# Designing a minibinder for a HEPN domain

The surface this binder covers is an exposed β-strand, its flanking loops and a neighbouring helix on a Cthe-2314-like HEPN domain-containing protein from Alphaproteobacteria. The 77-residue minibinder lays its own first strand alongside the target's. All structures here are modelled, and all binding outcomes are predicted from them rather than measured.

Target sequence: MQTLSNNGLTAHQDFPVAPYEAVHAKVRSYWSQVDSYDQYTGAWNALAYRFHGAIDAGAIFQKSLNQFGPHPGPHQRYQQEEALFNFFSNGFAAFEAMFYGLFAVGSFIDPQAFPLTTPQEQQRVSPVRTADAFSGAFVNDPILDAFTKLFADPSYQRWRAMRNVLTHRAAPGRRVFVGIGKDDAPAVEWKLNDQPLDNALVTAYQRELAVLILDMLLAFQRFLNTRI

Starting binder: MSEKLEEIKERVLEKLEKMKEEGLISEEEFKDFVEQLDEILKVVDEKGIDEDIYLAYDSNPLPGKATIAIVPKPGVR

Here is the predicted structure of the unmutated complex.
Amino acid sequence: MQTLSNNGLTAHQDFPVAPYEAVHAKVRSYWSQVDSYDQYTGAWNALAYRFHGAIDAGAIFQKSLNQFGPHPGPHQRYQQEEALFNFFSNGFAAFEAMFYGLFAVGSFIDPQAFPLTTPQEQQRVSPVRTADAFSGAFVNDPILDAFTKLFADPSYQRWRAMRNVLTHRAAPGRRVFVGIGKDDAPAVEWKLNDQPLDNALVTAYQRELAVLILDMLLAFQRFLNTRI
Amino acid sequence: MSEKLEEIKERVLEKLEKMKEEGLISEEEFKDFVEQLDEILKVVDEKGIDEDIYLAYDSNPLPGKATIAIVPKPGVR
């Protein structure tokens, strides 16, 4: 079990500690004195915090489903909905924090291509705009293929879609079917984007989150290694 | 309402009372479901549902009205 050097957090086994720490060591070594260094460190902390926030929320959701089932009373229904929202919100925020960190390091290398001085410039940073900035500043660099691969990955697209519905539209209702004159276990239909909202979903999305972040961090580590 | 539908109504009310007692539905949900029961039983009668019946309800009711339906056994809907 490892403690992350920049925030003291005990890392989950799925967190990509090696490339996370390797990137941080390089950025700290070369750019710790630049004016906007705190934009990067804040993002790197957030990447770790949001990833672990998603893990914690997923565990709360799964524990609640195991303990109370998918058709509990109103209070546990709310708690399960809240845990699921926190899972997807934190998990996708980990992607966004990672990209903000990449943009910040880009600004240390090429400030004109990666404007990050004003709150308005900071607010405009997004995964797509980060990839666009890299495409303009670092023509033909292998990292550009990593961005393209990530955005085309069905797992990334599903993560974004689930977060967008839960954050911006509505909590999905669940339909409960209860037998009359029988003691059958109730059946439940609870889904979003045609995917059942259950323990298997959380397990799969958690693994996908970890793999996608690992792959992008390895690509960024390689990007840094060729420039330093 | 037919004598058979009254028997079905009594069993449904009994089940709803038990679900409320067990905390699976709120007092507000219970009241909303009971208010809808006569309309829902007309659908049972119209469709001639004679087999085991199920209550189907949405677990996230909006303020003022939770909804309920009576359906045949779920699994192939």
């Amino acid at each position: 079990m490892q403690t992350l050097s920049n925030n003291g957090l005990t890392a989950h086994q799925d967190f990509p500690v090696a490339p996370y720490e390797a990137v941080h060591a390089k950025v700290r070594s070369y750019w710790s004195q630049v004016d906007s260094y705190d934009q990067y460190t804040g993002a790197w902390n957030a990447l770790a915090y949001r990833f672990h926030g998603a893990i914690d929320a997923g565990a709360i959701f799964q524990k609640s489903l195991n303990q109370f089932g998918p058709h509990p009373g109103p209070h546990q229904r709310y708690q399960q909905e809240e845990a699921l929202f926190n899972f997807f919100s934190n998990g996708f925020a980990a992607f966004e924090a990672m990209f903000y960190g990449l943009f910040a390091v880009g600004s240390f290398i090429d400030p004109q291509a990666f404007p990050l001085t004003t709150p308005q410039e900071q607010q405009r940073v997004s995964p797509v705009r980060t990839a666009d900035a890299f495409s303009g500043a670092f023509v033909n660099d292998p990292i550009l293929d990593a961005f393209t691969k990530l955005f085309a990955d069905p797992s990334y697209q599903r993560w974004r879609a689930m977060r967008n519905v839960l954050t911006h539209r509505a909590a999905p209702g669940r339909r409960v079917f209860v037998g009359i004159g029988k003691d059958d276990a109730p059946a439940v239909e609870w889904k979003l984007n045609d995917q059942p909202l259950d323990n298997a979903l959380v397990t799969a999305y958690q693994r996908e989150l970890a793999v996608l972040i690992l792959d992008m961090l390895l690509a960024f580590q390689r990007f840094l290694n060729t420039r330093i | 309402m037919s004598e058979k539908l009254e028997e079905i109504k009594e069993r449904v009310l009994e089940k709803l009372e038990k679900m409320k007692e067990e905390g699976l539905i709120s007092e507000e949900e219970f009241k909303d479901f009971v208010e809808q029961l006569d309309e829902i039983l007309k659908v049972v009668d119209e469709k001639g549902i004679d087999e085991d019946i199920y209550l189907a309800y949405d677990s996230n009711p909006l303020p003022g009205k939770a909804t309920i339906a009576i359906v045949p056994k779920p699994g192939v809907r």

Each round makes swaps in the baseline, the best binder so far.

## The strand and its neighbouring loops

Q: What does L24M+N60R do to the starting design?

A: It is expected to enhance affinity and becomes the baseline. In the binder's loops, M24 trades packing against target P72 for H71 and P186. R60 gives up hydrogen bonds to target E81 and P172, instead bonding to A171's backbone and, through its own backbone, to R77. Longer reach may help, but neither swap is tested alone.

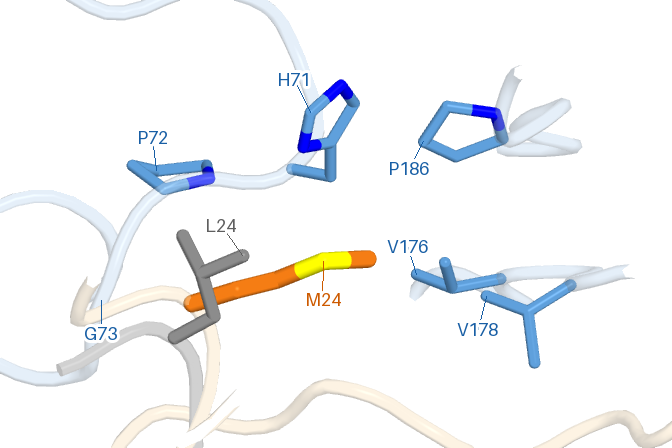
L24M near target H71, P72 and P186, with the old side chain gray, the new one orange and target residues blue. In every panel, a dashed line is a polar contact in that particular model; the discussion ignores those that don't recur across predictions.

Q: How does V12L+I53M+D58A compare?

A: Computed binding holds about level, and the baseline stays. Binder L12 and M53 rest against target I180 as their predecessors did, suggesting that this patch accepts various hydrophobic shapes. Binder D58 only grazes the target in this baseline, so alanine has little to lose.

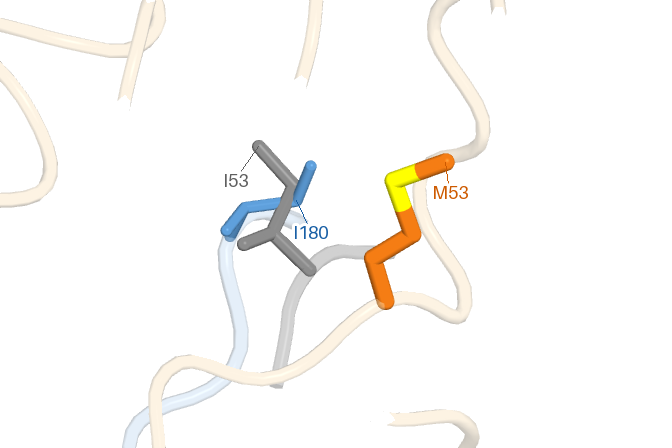
I53M beside target I180, with the old binder laid onto the new pose.

Q: What about the loop swaps L62W+P63V+A66I?

A: The modelled interaction gets stronger, and all three carry forward. Binder L62 had no lasting contact, whereas tryptophan reaches target Y78. Aromatic packing is a plausible cause, though binder V63 and I66, still off the interface, could contribute indirectly.

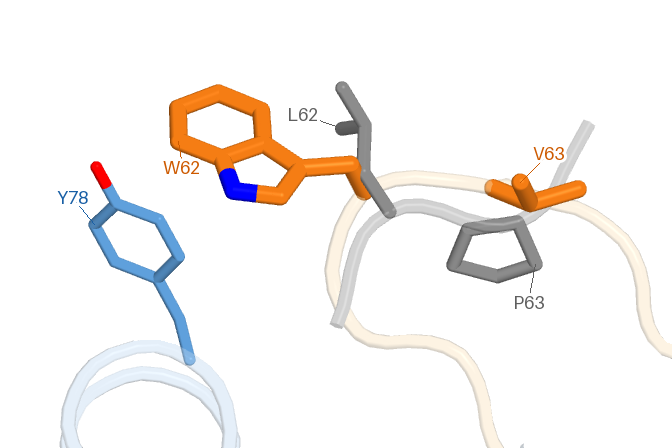
L62W+P63V with target Y78.

## The helices and the ends of the strand

Q: What follows from E29S+L55Q+R60L?

A: Computed binding drops sharply, and the swaps are discarded. The variant cannot be placed reliably, so only the old contacts offer clues: binder E29's salt bridge to target R77, L55's packing against target I180, and R60's hydrogen bond to target A171. Polar glutamine may suit that hydrophobic contact poorly.

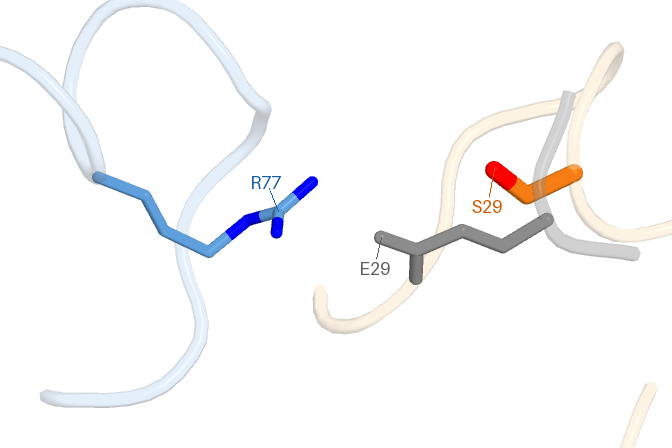
E29S near target R77, with the variant laid onto the earlier design's pose.

Q: How does R11L+E51D+S59L fare?

A: It is expected to reduce affinity, so the baseline stands. Binder L11 loses arginine's hydrogen bond to target I180's backbone, and the shorter D51 leaves target G181. Binder L59 keeps its strand pairing but exchanges a hydrogen bond to target R77 for packing, which apparently cannot offset the losses.

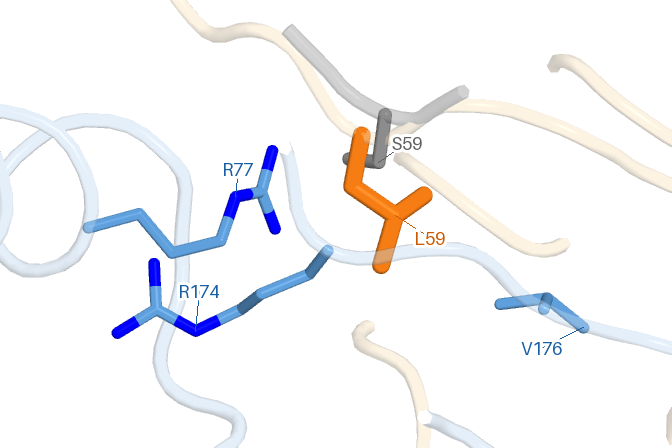
S59L among target R77, R174 and V176.

Q: What happens with F33Y+E51R?

A: The modelled interaction gets much weaker, and neither swap is kept. Binder F33 lay against target V178 and binder E51 against target G181, but the variant has no dependable placement. A buried hydroxyl or a positive charge near target K182 could be responsible.

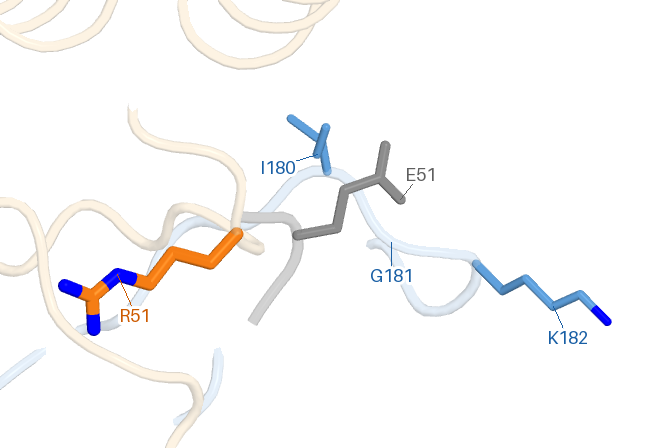
E51R near target I180, G181 and K182.

Q: Where does L5A+D58I+T67K lead?

A: Computed binding goes up, giving a new baseline. Binder D58, which by now forms a salt bridge with target R175, becomes an isoleucine lying against target G173. A β-branched side chain may favor the strand, although binder A5 and K67, neither in steady target contact, could also matter.

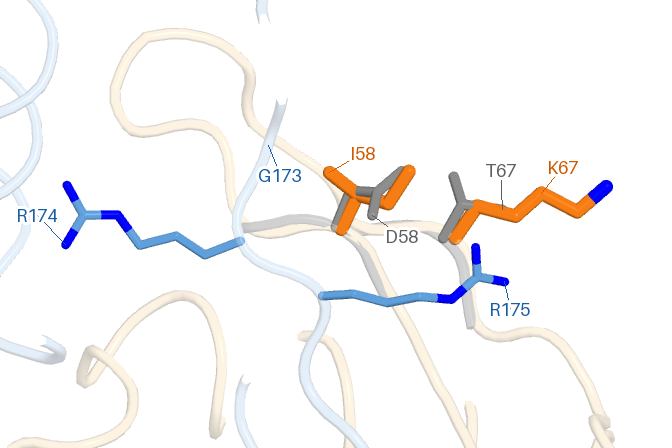
D58I+T67K with target G173, R174 and R175.

Q: What is the effect of E29A+P74K?

A: Predicted affinity hardly moves, and the baseline remains. The binder loses E29's salt bridge to target R77 and its own P74's packing against target F177. Both seem dispensable, though new hydrogen bonds from binder M24 and S59 to target H71 may compensate.

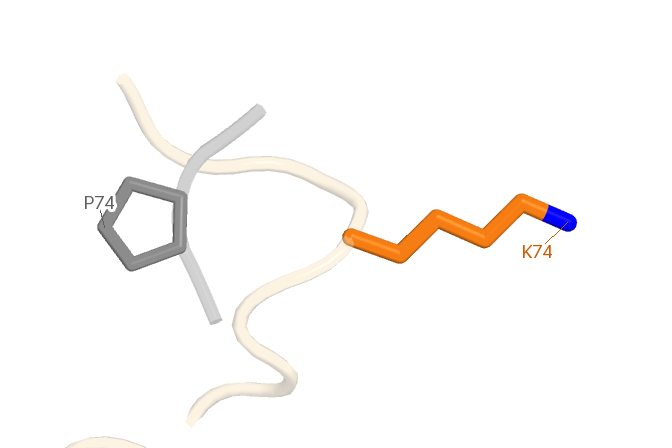
P74K, with the old binder laid onto the new pose and no target residue close enough to draw.

Q: And E51P+Y57F+P74I?

A: The modelled interaction is about as strong as before, so nothing carries forward. Binder F57 keeps tyrosine's backbone pairing and packing with target V176, suggesting that the hydroxyl is unnecessary. Binder positions 51 and 74 let go of target G181 and F177, respectively, at little apparent cost.

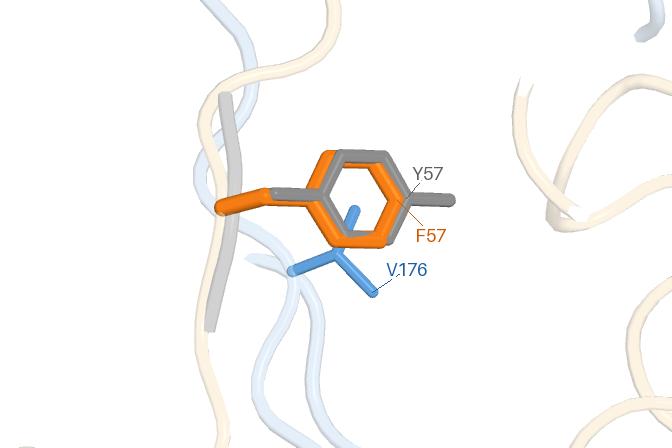
Y57F beside target V176.

Q: What comes of R11Y+E29W+Y57F?

A: It is expected to reduce affinity greatly and is set aside. Binder Y11 hydrogen-bonds to target G181 instead of I180, while binder K15 loses its bonds to target G179 and G181. Binder W29 replaces the salt bridge with packing against target H71, R77 and V176. Since Y57F keeps its contacts and was tolerated earlier, the bulky helix swaps are likelier causes.

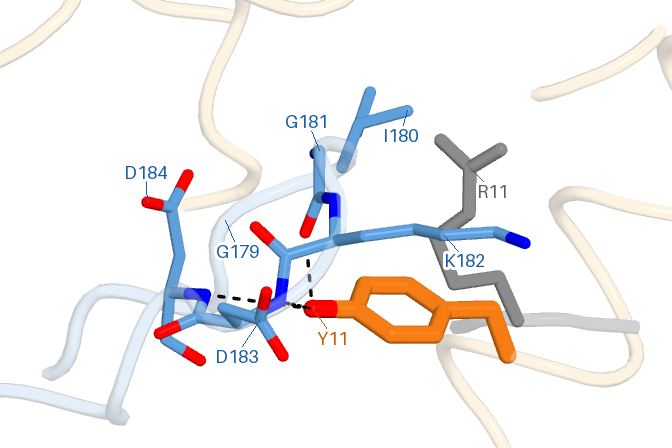
R11Y beside the target stretch from G179 to D184.

## The loop after the strand

Q: How does the design respond to K15R+R60P?

A: Computed binding goes down steeply, leaving the baseline in place. Binder R15 still hydrogen-bonds to the target's loop backbone but lacks lysine's packing against target V178. Proline loses binder R60's bond to target A171, and its rigidity may explain why binder P61 leaves target P74.

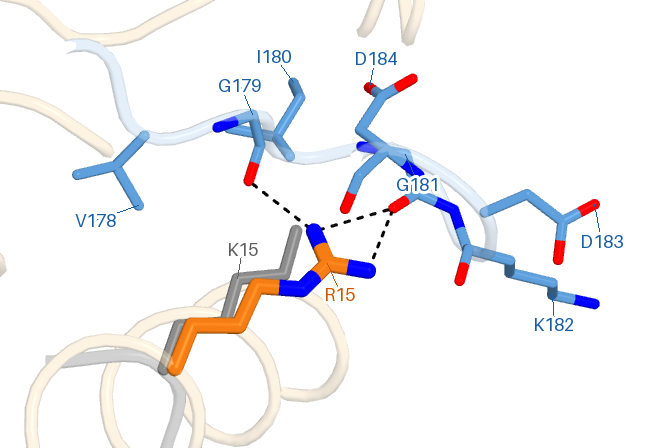
K15R beside the target stretch from V178 to D184.

Q: What does R60E+P61K change?

A: The modelled interaction weakens greatly, and the pair is dropped. Binder E60 loses the bond to target A171, while K61 abandons proline's seat against target P74, R77, Y78 and E81. Binder W62 also leaves target Y78, suggesting that the loop disengages as a unit.

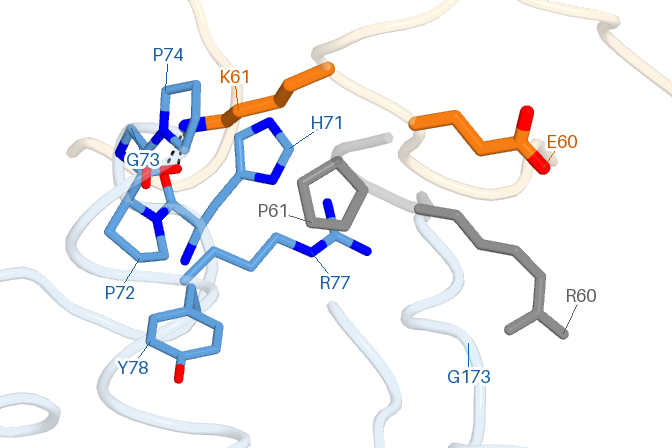
R60E+P61K near target P74, R77, Y78 and G173.

Q: What about G23E+R60D+W62M?

A: Predicted affinity falls far below the baseline, which stays. Binder position 23 only brushes the target either way. Aspartate cannot donate binder R60's hydrogen bond to target A171, and both M62 and P61 of the binder lose target Y78. This loop again looks sensitive, though no swap is isolated.

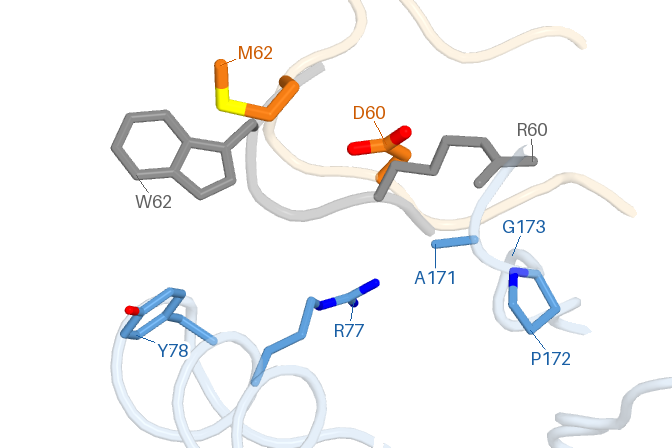
R60D+W62M near target R77, Y78 and A171.

## The first helix and the middle of the strand

Q: How does R11K+I25T+F33I turn out?

A: Computed binding goes down substantially, so none is retained. Despite keeping the charge, binder K11 loses arginine's hold on target I180, G181 and K182. Binder T25 loses a marginal contact, while I33 and M19 no longer meet target V178. Arginine's hydrogen bonding and phenylalanine's bulk may both matter.

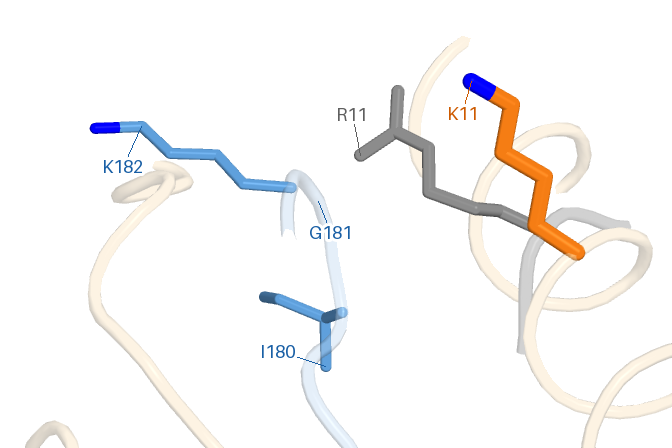
R11K near target I180, G181 and K182.

Q: What results from V12G+Y57K?

A: The pair is expected to reduce affinity markedly and is rejected. Lacking a side chain, binder G12 scarcely reaches target I180 and may loosen its helix. Binder K57 keeps the backbone pairing with target V176 but loses the ring's packing, suggesting that pairing needs hydrophobic support.

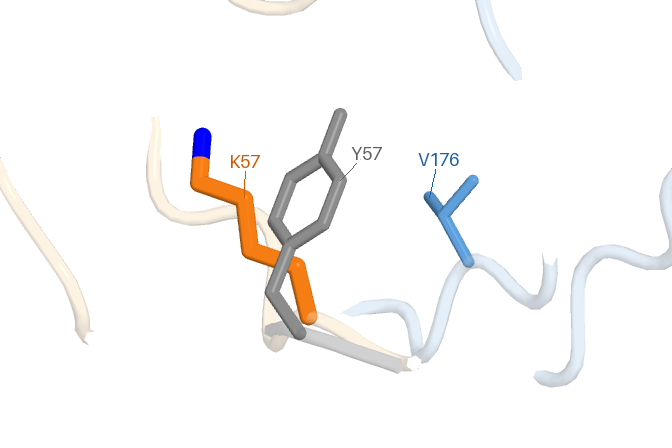
Y57K beside target V176.

Q: How does D50L+Y57K+I58K compare?

A: The modelled interaction gets far weaker, and the baseline holds. No trustworthy arrangement emerges, so the new contacts are unknown. Binder D50 was peripheral, but Y57 and I58 rested against target V176 and G173. Lysines there may be repelled by target R77, R174 and R175.

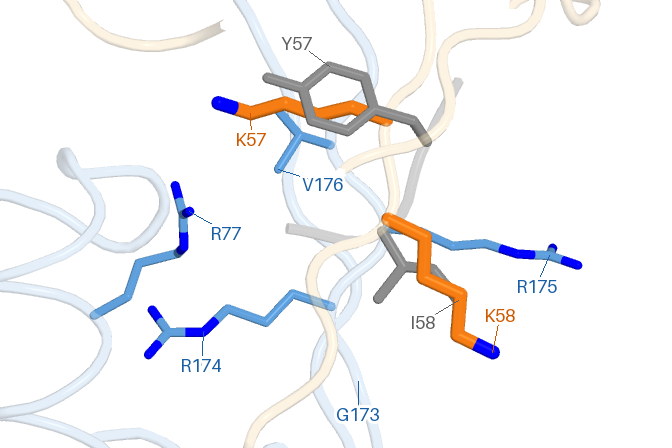
Y57K+I58K near target R77 and the stretch from G173 to V176.

Q: What does R11E+L16I+A56P do?

A: Computed binding falls heavily, and the swaps are not adopted. Binder E11 bonds to target G181 instead of I180 and leaves K182, while binder I16 loses a faint contact with target V178. Binder P56 still touches target F177, but proline lacks a backbone NH and may distort the strand.

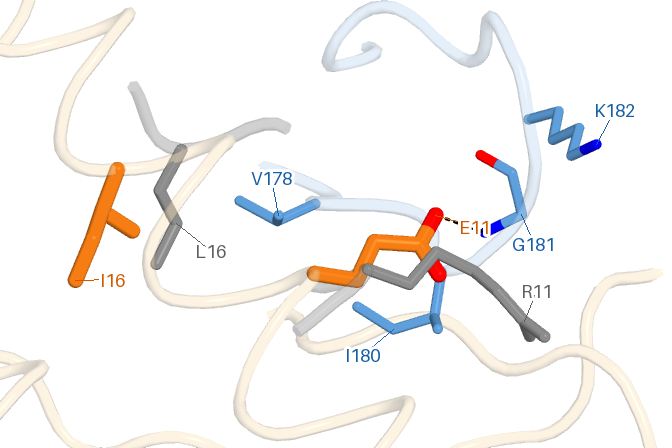
R11E+L16I near target V178, I180, G181 and K182.

## The whole interface

The best design combines L24M+N60R, L62W+P63V+A66I and L5A+D58I+T67K. Its modelled interface is confident, and its predicted binding is far stronger than the starting design's.

Final binder: MSEKAEEIKERVLEKLEKMKEEGMISEEEFKDFVEQLDEILKVVDEKGIDEDIYLAYISRPWVGKIKIAIVPKPGVR

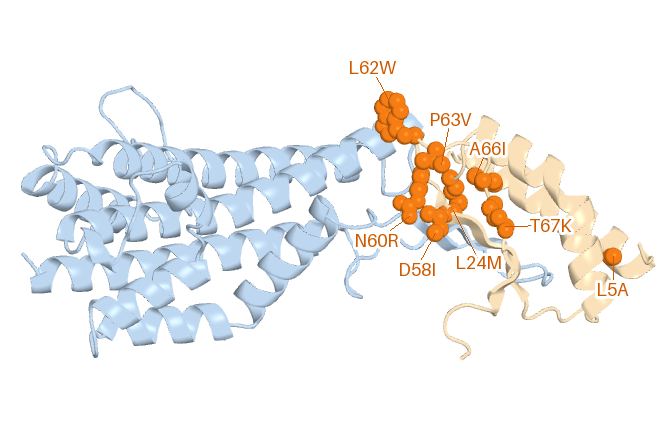
The final complex, with the target pale blue, the binder pale orange and side chains that differ from the start as orange spheres.

The predictions favor a binder strand, positions 53 to 59, paired with the backbone of target R174, V176, V178 and I180. Hydrophobic side chains support it: binder V12, I53 and L55 against target I180, binder M19 and F33 against target V178, an aromatic ring at binder 57 and isoleucine at 58.

At one end, they favor binder R11 and K15 donating hydrogen bonds to the target backbone between G179 and D184. At the other, they favor binder R60 reaching target A171, with binder P61 and W62 against the helix bearing target Y78. Binder M24 adds packing against target P186.

Because the swaps came in groups, these preferences are inferences. Binder positions 29, 51 and 74 tolerate some changes. The predictions disfavor replacing binder R11 or R60, shrinking the hydrophobic side chains around target V178 and I180, and putting lysine, glutamine or proline into the middle of the binder's strand.